Working through antibody edits against a DUF2188 domain surface

The surface in question is a mixed one. The binder, an antibody Fv, covers a face of a DUF2188 domain-containing protein from Luteibacter, built partly from strands and partly from the loops beside them. Everything below, structures and outcomes alike, was computed; nothing was measured in an assay, and whether any of these designs really binds is unknown.

Target sequence: MQRTTLYLPFTTSPRGVWNVRRNADIIGQFPTRDEAMRHALSMIESITVHGGQPVDLKVEDEDGTWHLAELPEVTRRRI

On that face, the target offers greasy or aromatic patches (Y7, P9, F10, W66), a polar loop stretch (T11, T12, S13), acids (E60, E62, D63) and bases (R21, K58). A binder therefore has to match charge in some places and shape in others.

Starting antibody, heavy chain then light chain: VH: QVQLQQSGPDVVRPGVSVKISCKGSGYTFTDHNIHWVKQSHAKSLEWIGVILTRSGKTKYNQKFKGKAAITVDKSSSTAYLELARLTSEDSAIYYCASIDRRYDMAYWGQGTSVTVSS VL: DIVLTQSPATLSVTPGDSVSLSCRASQTVEIDLHWYQQKSHESPRLLIKYITELMSGIPSRFSGSGSGTDFTLSINSVETEDFGMYFCQQRDKKNRTFGAGTKLELK

The two are predicted to dock like this:
Amino acid sequence: MQRTTLYLPFTTSPRGVWNVRRNADIIGQFPTRDEAMRHALSMIESITVHGGQPVDLKVEDEDGTWHLAELPEVTRRRI
Amino acid sequence: QVQLQQSGPDVVRPGVSVKISCKGSGYTFTDHNIHWVKQSHAKSLEWIGVILTRSGKTKYNQKFKGKAAITVDKSSSTAYLELARLTSEDSAIYYCASIDRRYDMAYWGQGTSVTVSS
Amino acid sequence: DIVLTQSPATLSVTPGDSVSLSCRASQTVEIDLHWYQQKSHESPRLLIKYITELMSGIPSRFSGSGSGTDFTLSINSVETEDFGMYFCQQRDKKNRTFGAGTKLELK
Repeated sequence: MQRTTLYLPFTTSPRGVWNVRRNADIIGQFPTRDEAMRHALSMIESITVHGGQPVDLKVEDEDGTWHLAELPEVTRRRI
Repeated sequence: QVQLQQSGPDVVRPGVSVKISCKGSGYTFTDHNIHWVKQSHAKSLEWIGVILTRSGKTKYNQKFKGKAAITVDKSSSTAYLELARLTSEDSAIYYCASIDRRYDMAYWGQGTSVTVSS
Repeated sequence: DIVLTQSPATLSVTPGDSVSLSCRASQTVEIDLHWYQQKSHESPRLLIKYITELMSGIPSRFSGSGSGTDFTLSINSVETEDFGMYFCQQRDKKNRTFGAGTKLELK
């Protein structure tokens, strides 16, 4: 089964934008982390509903470590 | 015009220390971190470490702990790399680079040649 | 530490040829795989960030691809200004590591 991973890199610049990436491709840019996170969750719901494919969300913390995000109850039922 | 200007080449004896400077201009120096990278002729690039220019906190490649010390002077927009107890293995070109984590900005200094001769 | 293995070590080509440079990681890297160019007597220059994203000012003949452990830098129709060294680089929590590089040279 082919998996899609959404990535939310950490932004170290005070005025940098927050990117949401689908695999490597930027699919959204936002002024705040909260907005980027909301967009990522919305995309997970859309991909799960329309494609039925597993979707992971990985979030980079400020030390550069990627973590698998715990998804809301609705999106966790994608399996 | 972002520039990172490094100090000139050094030829030194084994056992002494050297301190390399890296002066940033054309941008807000404390908005980005300064990395140091070693390049020897026979080897690929080796990351030495990074200094968070706003806080002065550092993170090092374990290989260079005890060899390298990275500092910053915010008032002069200058980062420094000090290399201790030099041996011939330390002969290399040393680069500073101003990079943020997302690589929105990635500029490199011109490099500083260090030659350790007996 | 994650080891990056680049192949071939040297790639001899004529301008106009299209080429692919390989970078293989010893462990899965997420999207933190980046490509640098270094021409003779110059500093490294970031070409591609996050596997596929060209830096500003980089010609569109450069492209990046791959996932997991296998990554490729492609140059469509090599120009004489492209000769030099190409390094892949990864970032993890503890370290940043570079491949040994591929030298792109005139045949």

Residues are numbered sequentially along each chain as shown, not by an antibody scheme. The model could not place this starting antibody on the target with confidence, so its contacts are unknown. Each mutant below was compared with the parent sequence, meaning the best design up to that point.

1. The first mutant carried a single edit in light-chain CDR-L3, K93S, which swaps a long, charged side chain for a small polar one. It was predicted to be tolerated, with no real change, so K93 stayed. The serine only grazed the target's T65. With no trusted placement for the parent sequence, there was no old contact to compare, and the contacts don't explain much here.

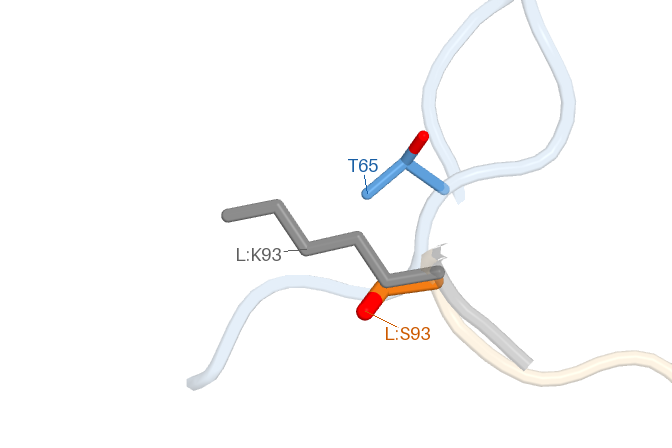
Close-up of light-chain K93S with the old binder laid onto the new pose: old side chain gray, new one orange, target residue T65 blue. The close-ups each come from a single predicted structure, whose polar contacts are dashed; the text follows the consensus of the predictions, so the two can differ.

2. Next came heavy-chain R54L in CDR-H2, trading a positive charge for a greasy side chain. This too was predicted to be tolerated, at about the level of the parent sequence, and it was not carried forward. Neither version had a reliable placement on the target, so there is no contact-based reason to offer.

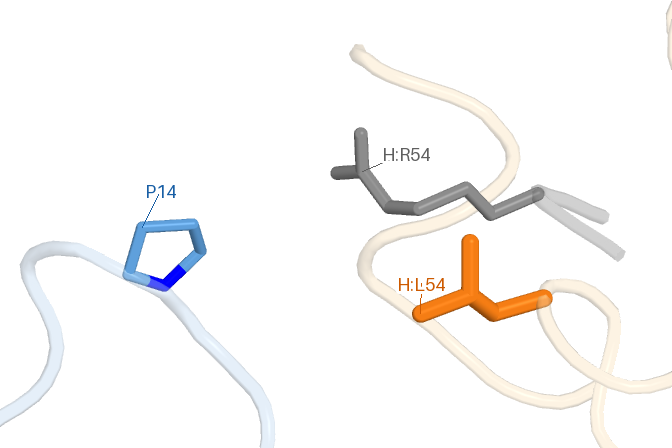
Close-up of heavy-chain R54L, with target residue P14 drawn.

3. Heavy-chain R102D, in CDR-H3, reversed the charge at the edited position. The edit was predicted to be advantageous, and D102 joined the parent sequence. The aspartate hydrogen-bonded to the target's T11 and rested against it, whereas R102 had no dependable contacts to compare. A short, polar acid probably suits this threonine-rich loop, though that is an inference.

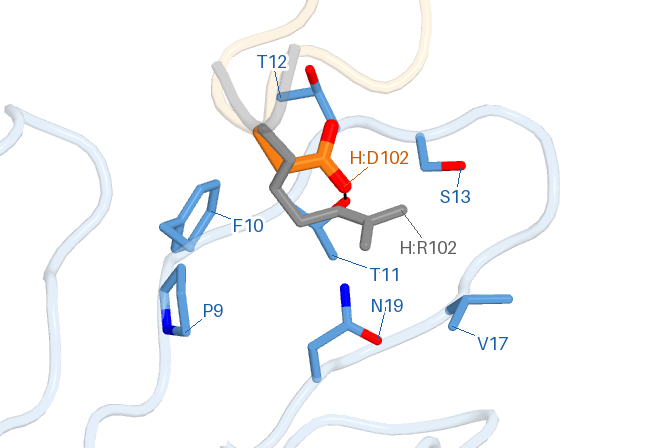
Close-up of heavy-chain R102D, with target residues P9, F10, T11, T12, S13, V17 and N19 drawn.

4. Light-chain position 93 came up again, this time as K93A. The modelled outcome was neutral, so the lysine was kept. In the parent sequence, K93 now formed a salt bridge with the target's D63; alanine gave that up and only brushed T65. Around it, heavy-chain D100 gained a hydrogen bond to T12, R101 settled against G64, and D102 paired backbone to backbone with F10, while heavy-chain D104 lost its hydrogen bond to S13. The salt bridge may have been worth little, or the heavy-chain gains may have covered its loss.

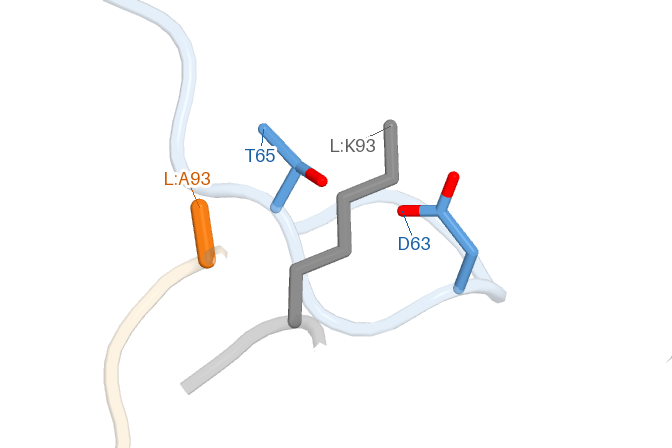
Close-up of light-chain K93A, with target residues D63 and T65 drawn.

5. The next edit was light-chain Y50D in CDR-L2, an aromatic ring exchanged for a small acid. It was predicted to be strongly damaging and was dropped. Y50 had packed against the target's P9 and R21; with aspartate, the model no longer gave a dependable placement. An acid might have been expected to attract R21, so the likelier inference is that the ring's packing surface mattered more than charge.

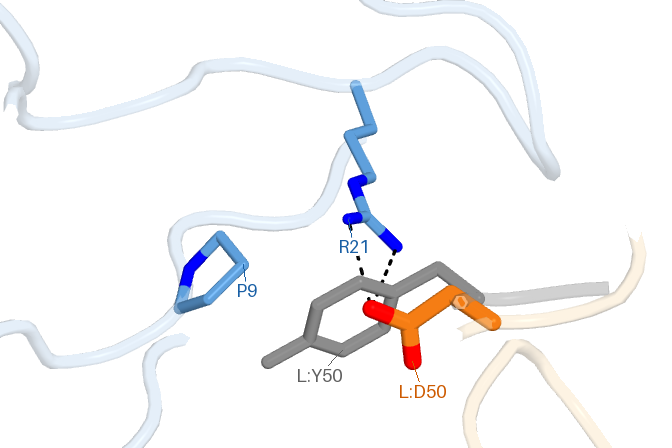
Close-up of light-chain Y50D, with target residues P9 and R21 drawn.

6. Y50S tested the same light-chain position with a small, uncharged side chain. This mutant was predicted to be damaging, though less severely than the aspartate, and Y50 remained. Serine has no ring to cover P9 and R21, and again no trustworthy placement emerged. That fits the idea that lost packing was the problem, not just the negative charge.

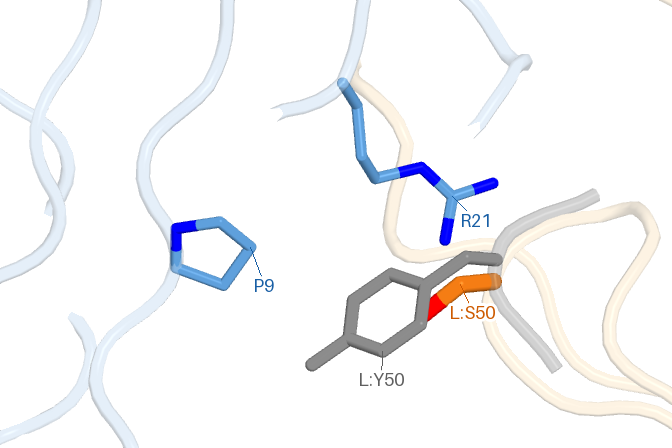
Close-up of light-chain Y50S, with target residues P9 and R21 drawn.

7. Y50Q put a longer polar side chain at that light-chain site. The prediction was strongly damaging, and the parent sequence stood. Glutamine is closer to tyrosine in length than serine is, yet the contacts with P9 and R21 could not be confidently recovered. Length without an aromatic ring appears not to be enough.

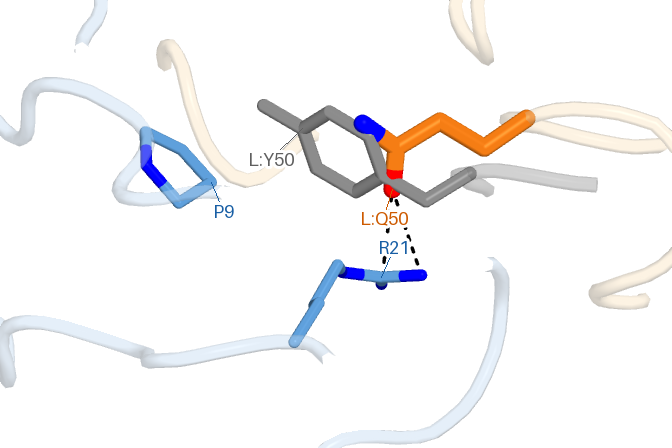
Close-up of light-chain Y50Q, with target residues P9 and R21 drawn.

8. Two edits arrived together: heavy-chain D31E in CDR-H1 and light-chain R91D in CDR-L3. The pair was predicted to be tolerated, level with the parent sequence, and neither was kept. E31 formed a hydrogen bond to T12 through its own backbone and packed against P14, where D31 had only grazed T12. Light-chain R91 had held a salt bridge with the target's E60, and D91 lost it. Elsewhere, heavy-chain H32 packed on S13 and L52 on E62 and D63, but D102 let go of T11 and D104 of S13. Gains and losses may have balanced; the mutant cannot say what either edit did alone.

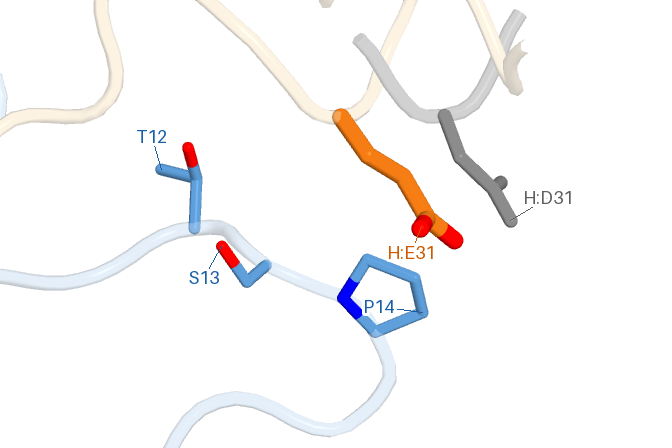
Close-up of heavy-chain D31E, with target residues T12, S13 and P14 drawn.

9. Another pair followed: heavy-chain D100H in CDR-H3 with light-chain R91Y. Together they were predicted to be damaging, so both were left behind. D100 had made only glancing contact with T12 and S13, while R91 had its salt bridge with E60. Neither replacement had a dependable placement. Tyrosine cannot replace arginine's positive charge, which may have contributed, but the two effects cannot be separated here.

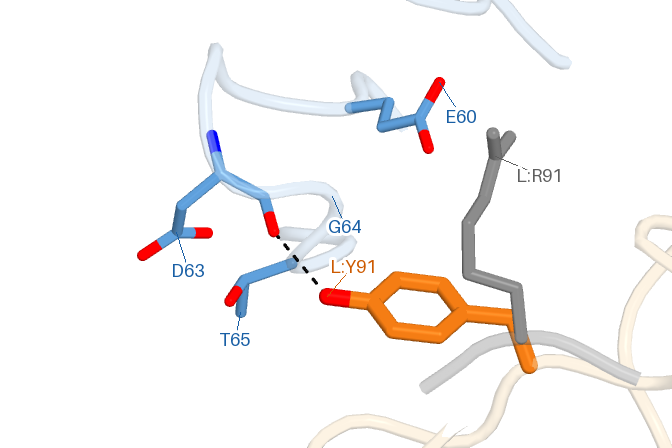
Close-up of light-chain R91Y, with target residues E60, D63, G64 and T65 drawn.

10. Heavy-chain D100P then tested position 100 alone. It was predicted to be tolerated, matching the parent sequence without improving on it, and D100 stayed. Proline made no lasting contact with the target, and D104's hydrogen bond to S13 and light-chain I51's packing on A24 also disappeared. Since D100 had barely touched T12 and S13, there was probably little to lose at the position itself.

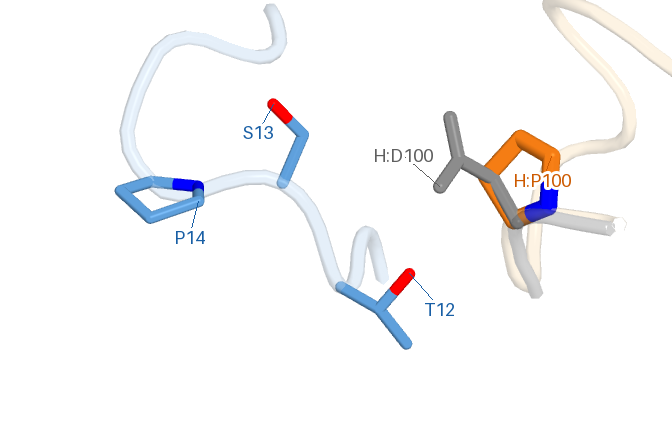
Close-up of heavy-chain D100P, with target residues T12, S13 and P14 drawn.

11. Heavy-chain R101S and light-chain R91K were made together, both in the third CDR loops. The combination was predicted to be advantageous, and both edits entered the parent sequence. R101 had packed on F10, hydrogen-bonded to T12 through its backbone and formed a salt bridge with E60; S101 only skimmed F10, T11 and T12. K91 kept the salt bridge with E60 and added packing on G64 plus a hydrogen bond to that residue's backbone. The whole pose shifted too: heavy-chain L52 packed on E62, K59 packed on D63, and D102 exchanged T11 for a hydrogen bond to N19, while D104 lost S13. With so much moving, the credit cannot be assigned to either edit.

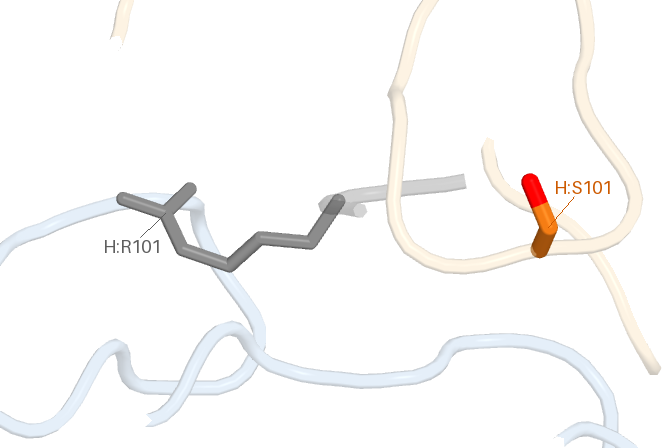
Close-up of heavy-chain R101S with the old binder laid onto the new pose; no target residue is close enough to be drawn.

12. Light-chain K91R restored arginine at position 91 while leaving heavy-chain S101 in place. It was predicted to be damaging, and K91 was retained. Arginine still formed the salt bridge with E60 but lost both the packing on G64 and the hydrogen bond to its backbone. Both side chains are positively charged, so charge alone doesn't explain the difference; the G64 contacts may.

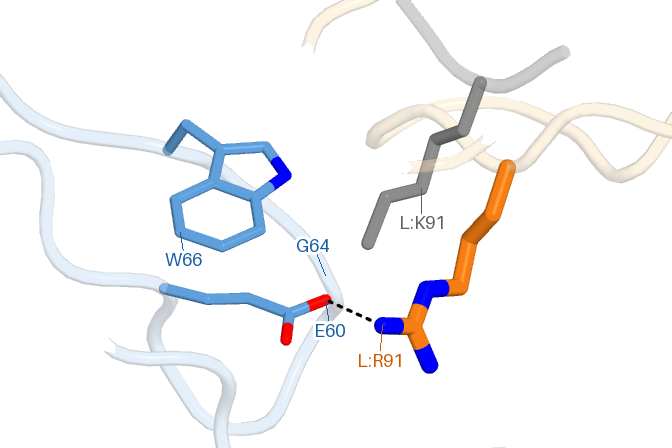
Close-up of light-chain K91R, with target residues E60, G64 and W66 drawn.

13. In light-chain CDR-L1, D32E lengthened an acid while keeping its charge. The edit was predicted to be advantageous, and E32 was carried forward. Both versions hydrogen-bonded to the target's W66 and packed on it, and both sat near E60, a like charge and so an unfavorable neighbor. Because the listed contacts are the same, they don't explain the gain.

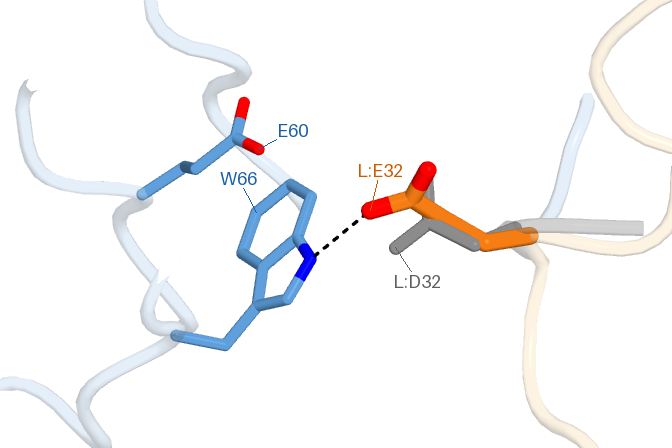
Close-up of light-chain D32E, with target residues E60 and W66 drawn.

14. K93N returned to light-chain position 93 with a mid-sized, uncharged polar side chain. This mutant was predicted to be advantageous, and N93 became part of the parent sequence. K93 had no lasting contact by this stage; N93 packed on T65 and W66 and hydrogen-bonded to the backbone of W66. Heavy-chain K59 lost its packing on D63, but the new local contacts plausibly outweighed that.

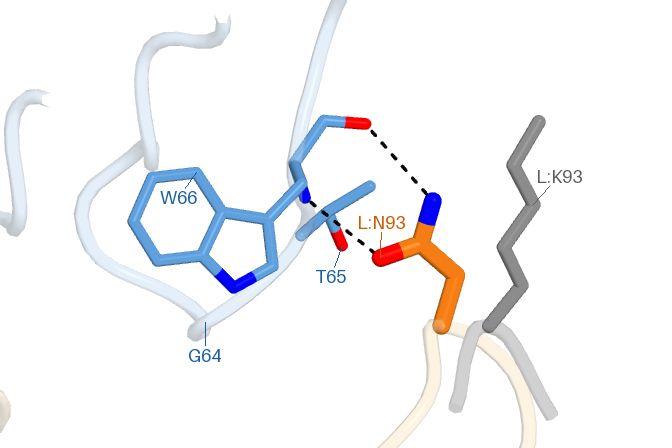
Close-up of light-chain K93N, with target residues G64, T65 and W66 drawn.

15. N93Y placed a bulky aromatic at the same light-chain position. It was predicted to be strongly damaging, leaving N93 in place. The tyrosine merely grazed T65, losing the packing on W66 and the hydrogen bond to its backbone, and light-chain E30 no longer packed on K58. The larger side chain may simply not fit where asparagine did.

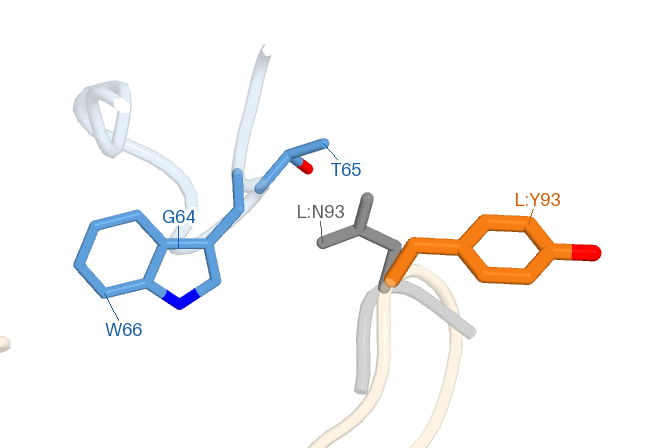
Close-up of light-chain N93Y, with target residues G64, T65 and W66 drawn.

16. Heavy-chain L52I in CDR-H2 exchanged one aliphatic side chain for another of the same size. It was predicted to be tolerated, with no meaningful change, and L52 stayed. Both residues packed on the target's E62 and D63, which fits the neutral result.

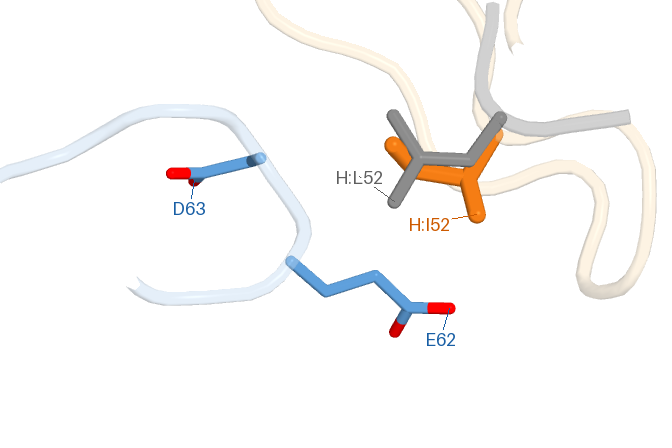
Close-up of heavy-chain L52I, with target residues E62 and D63 drawn.

17. Light-chain E30V and Y50W were combined, one in CDR-L1 and the other in CDR-L2. The double edit was predicted to be damaging, and the parent sequence was kept. E30 had hydrogen-bonded to Y7, packed on Y7 and K58, and formed a salt bridge with K58; V30 kept only the packing on Y7. W50 actually touched more of the target, reaching P9, R21 and W66 where Y50 packed on R21, and heavy-chain K59 regained D63. Losing the charge pairing at position 30 is a plausible cause, but W50 was never tested alone.

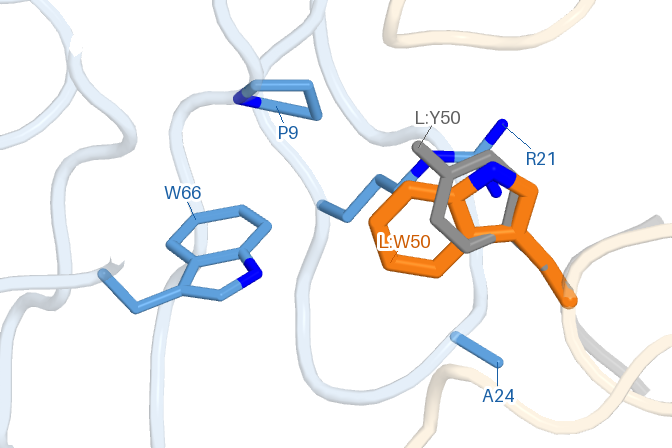
Close-up of light-chain Y50W, with target residues P9, R21, A24 and W66 drawn.

The best design overall was therefore the starting antibody with heavy-chain R101S/R102D and light-chain D32E/R91K/K93N. It was predicted to be far better than the start, and its modelled placement on the target was confident.

Final antibody, heavy chain then light chain: VH: QVQLQQSGPDVVRPGVSVKISCKGSGYTFTDHNIHWVKQSHAKSLEWIGVILTRSGKTKYNQKFKGKAAITVDKSSSTAYLELARLTSEDSAIYYCASIDSDYDMAYWGQGTSVTVSS VL: DIVLTQSPATLSVTPGDSVSLSCRASQTVEIELHWYQQKSHESPRLLIKYITELMSGIPSRFSGSGSGTDFTLSINSVETEDFGMYFCQQKDNKNRTFGAGTKLELK

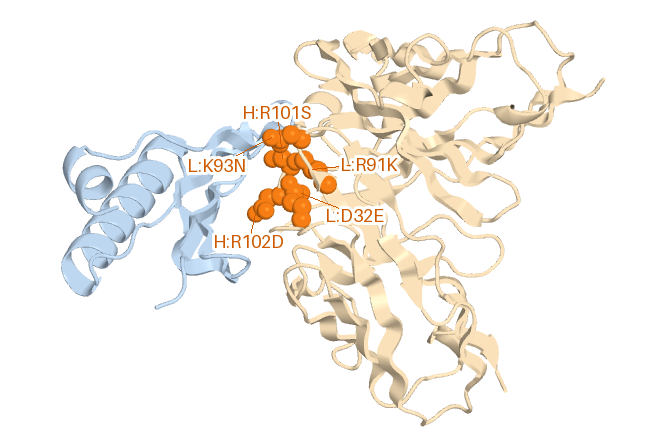
The whole final complex, with the target pale blue, the binder pale orange and the side chains that differ from the start shown as orange spheres.

So what does this target want from a binder? The predictions favor a light chain that does much of the work. At position 50, keep an aromatic: tyrosine packs on R21, while aspartate, serine and glutamine were all predicted to hurt. Tryptophan remains unsettled because it was tested only alongside E30V. At position 91, lysine was favored over arginine once heavy-chain S101 was present, pairing with E60 and reaching G64. The double mutant with aspartate there was tolerated, so a positive charge looks useful rather than proven essential. Position 93 favored asparagine against T65 and W66; serine and alanine were merely neutral in earlier parents, and tyrosine was a poor choice. Position 32 favored glutamate over aspartate, for reasons the contacts don't show.

The final model also pairs light-chain E30 with K58 and E53 with R21. Keeping those acids opposite the target's bases is sensible, although E53 was never varied and E30 only in a pair.

On the heavy chain, aspartate at 102 was favored over arginine, and in the final model it packs on P9 and hydrogen-bonds to N19. Serine at 101 came in with K91, so its own value is uncertain. Position 52 accepts leucine or isoleucine against E62 and D63, and K57 forms a salt bridge with E62, though it was never tested. Position 100 tolerated proline, which suggests it matters less. The main things to avoid are small or non-aromatic polar side chains at light-chain 50 and a bulky ring at light-chain 93.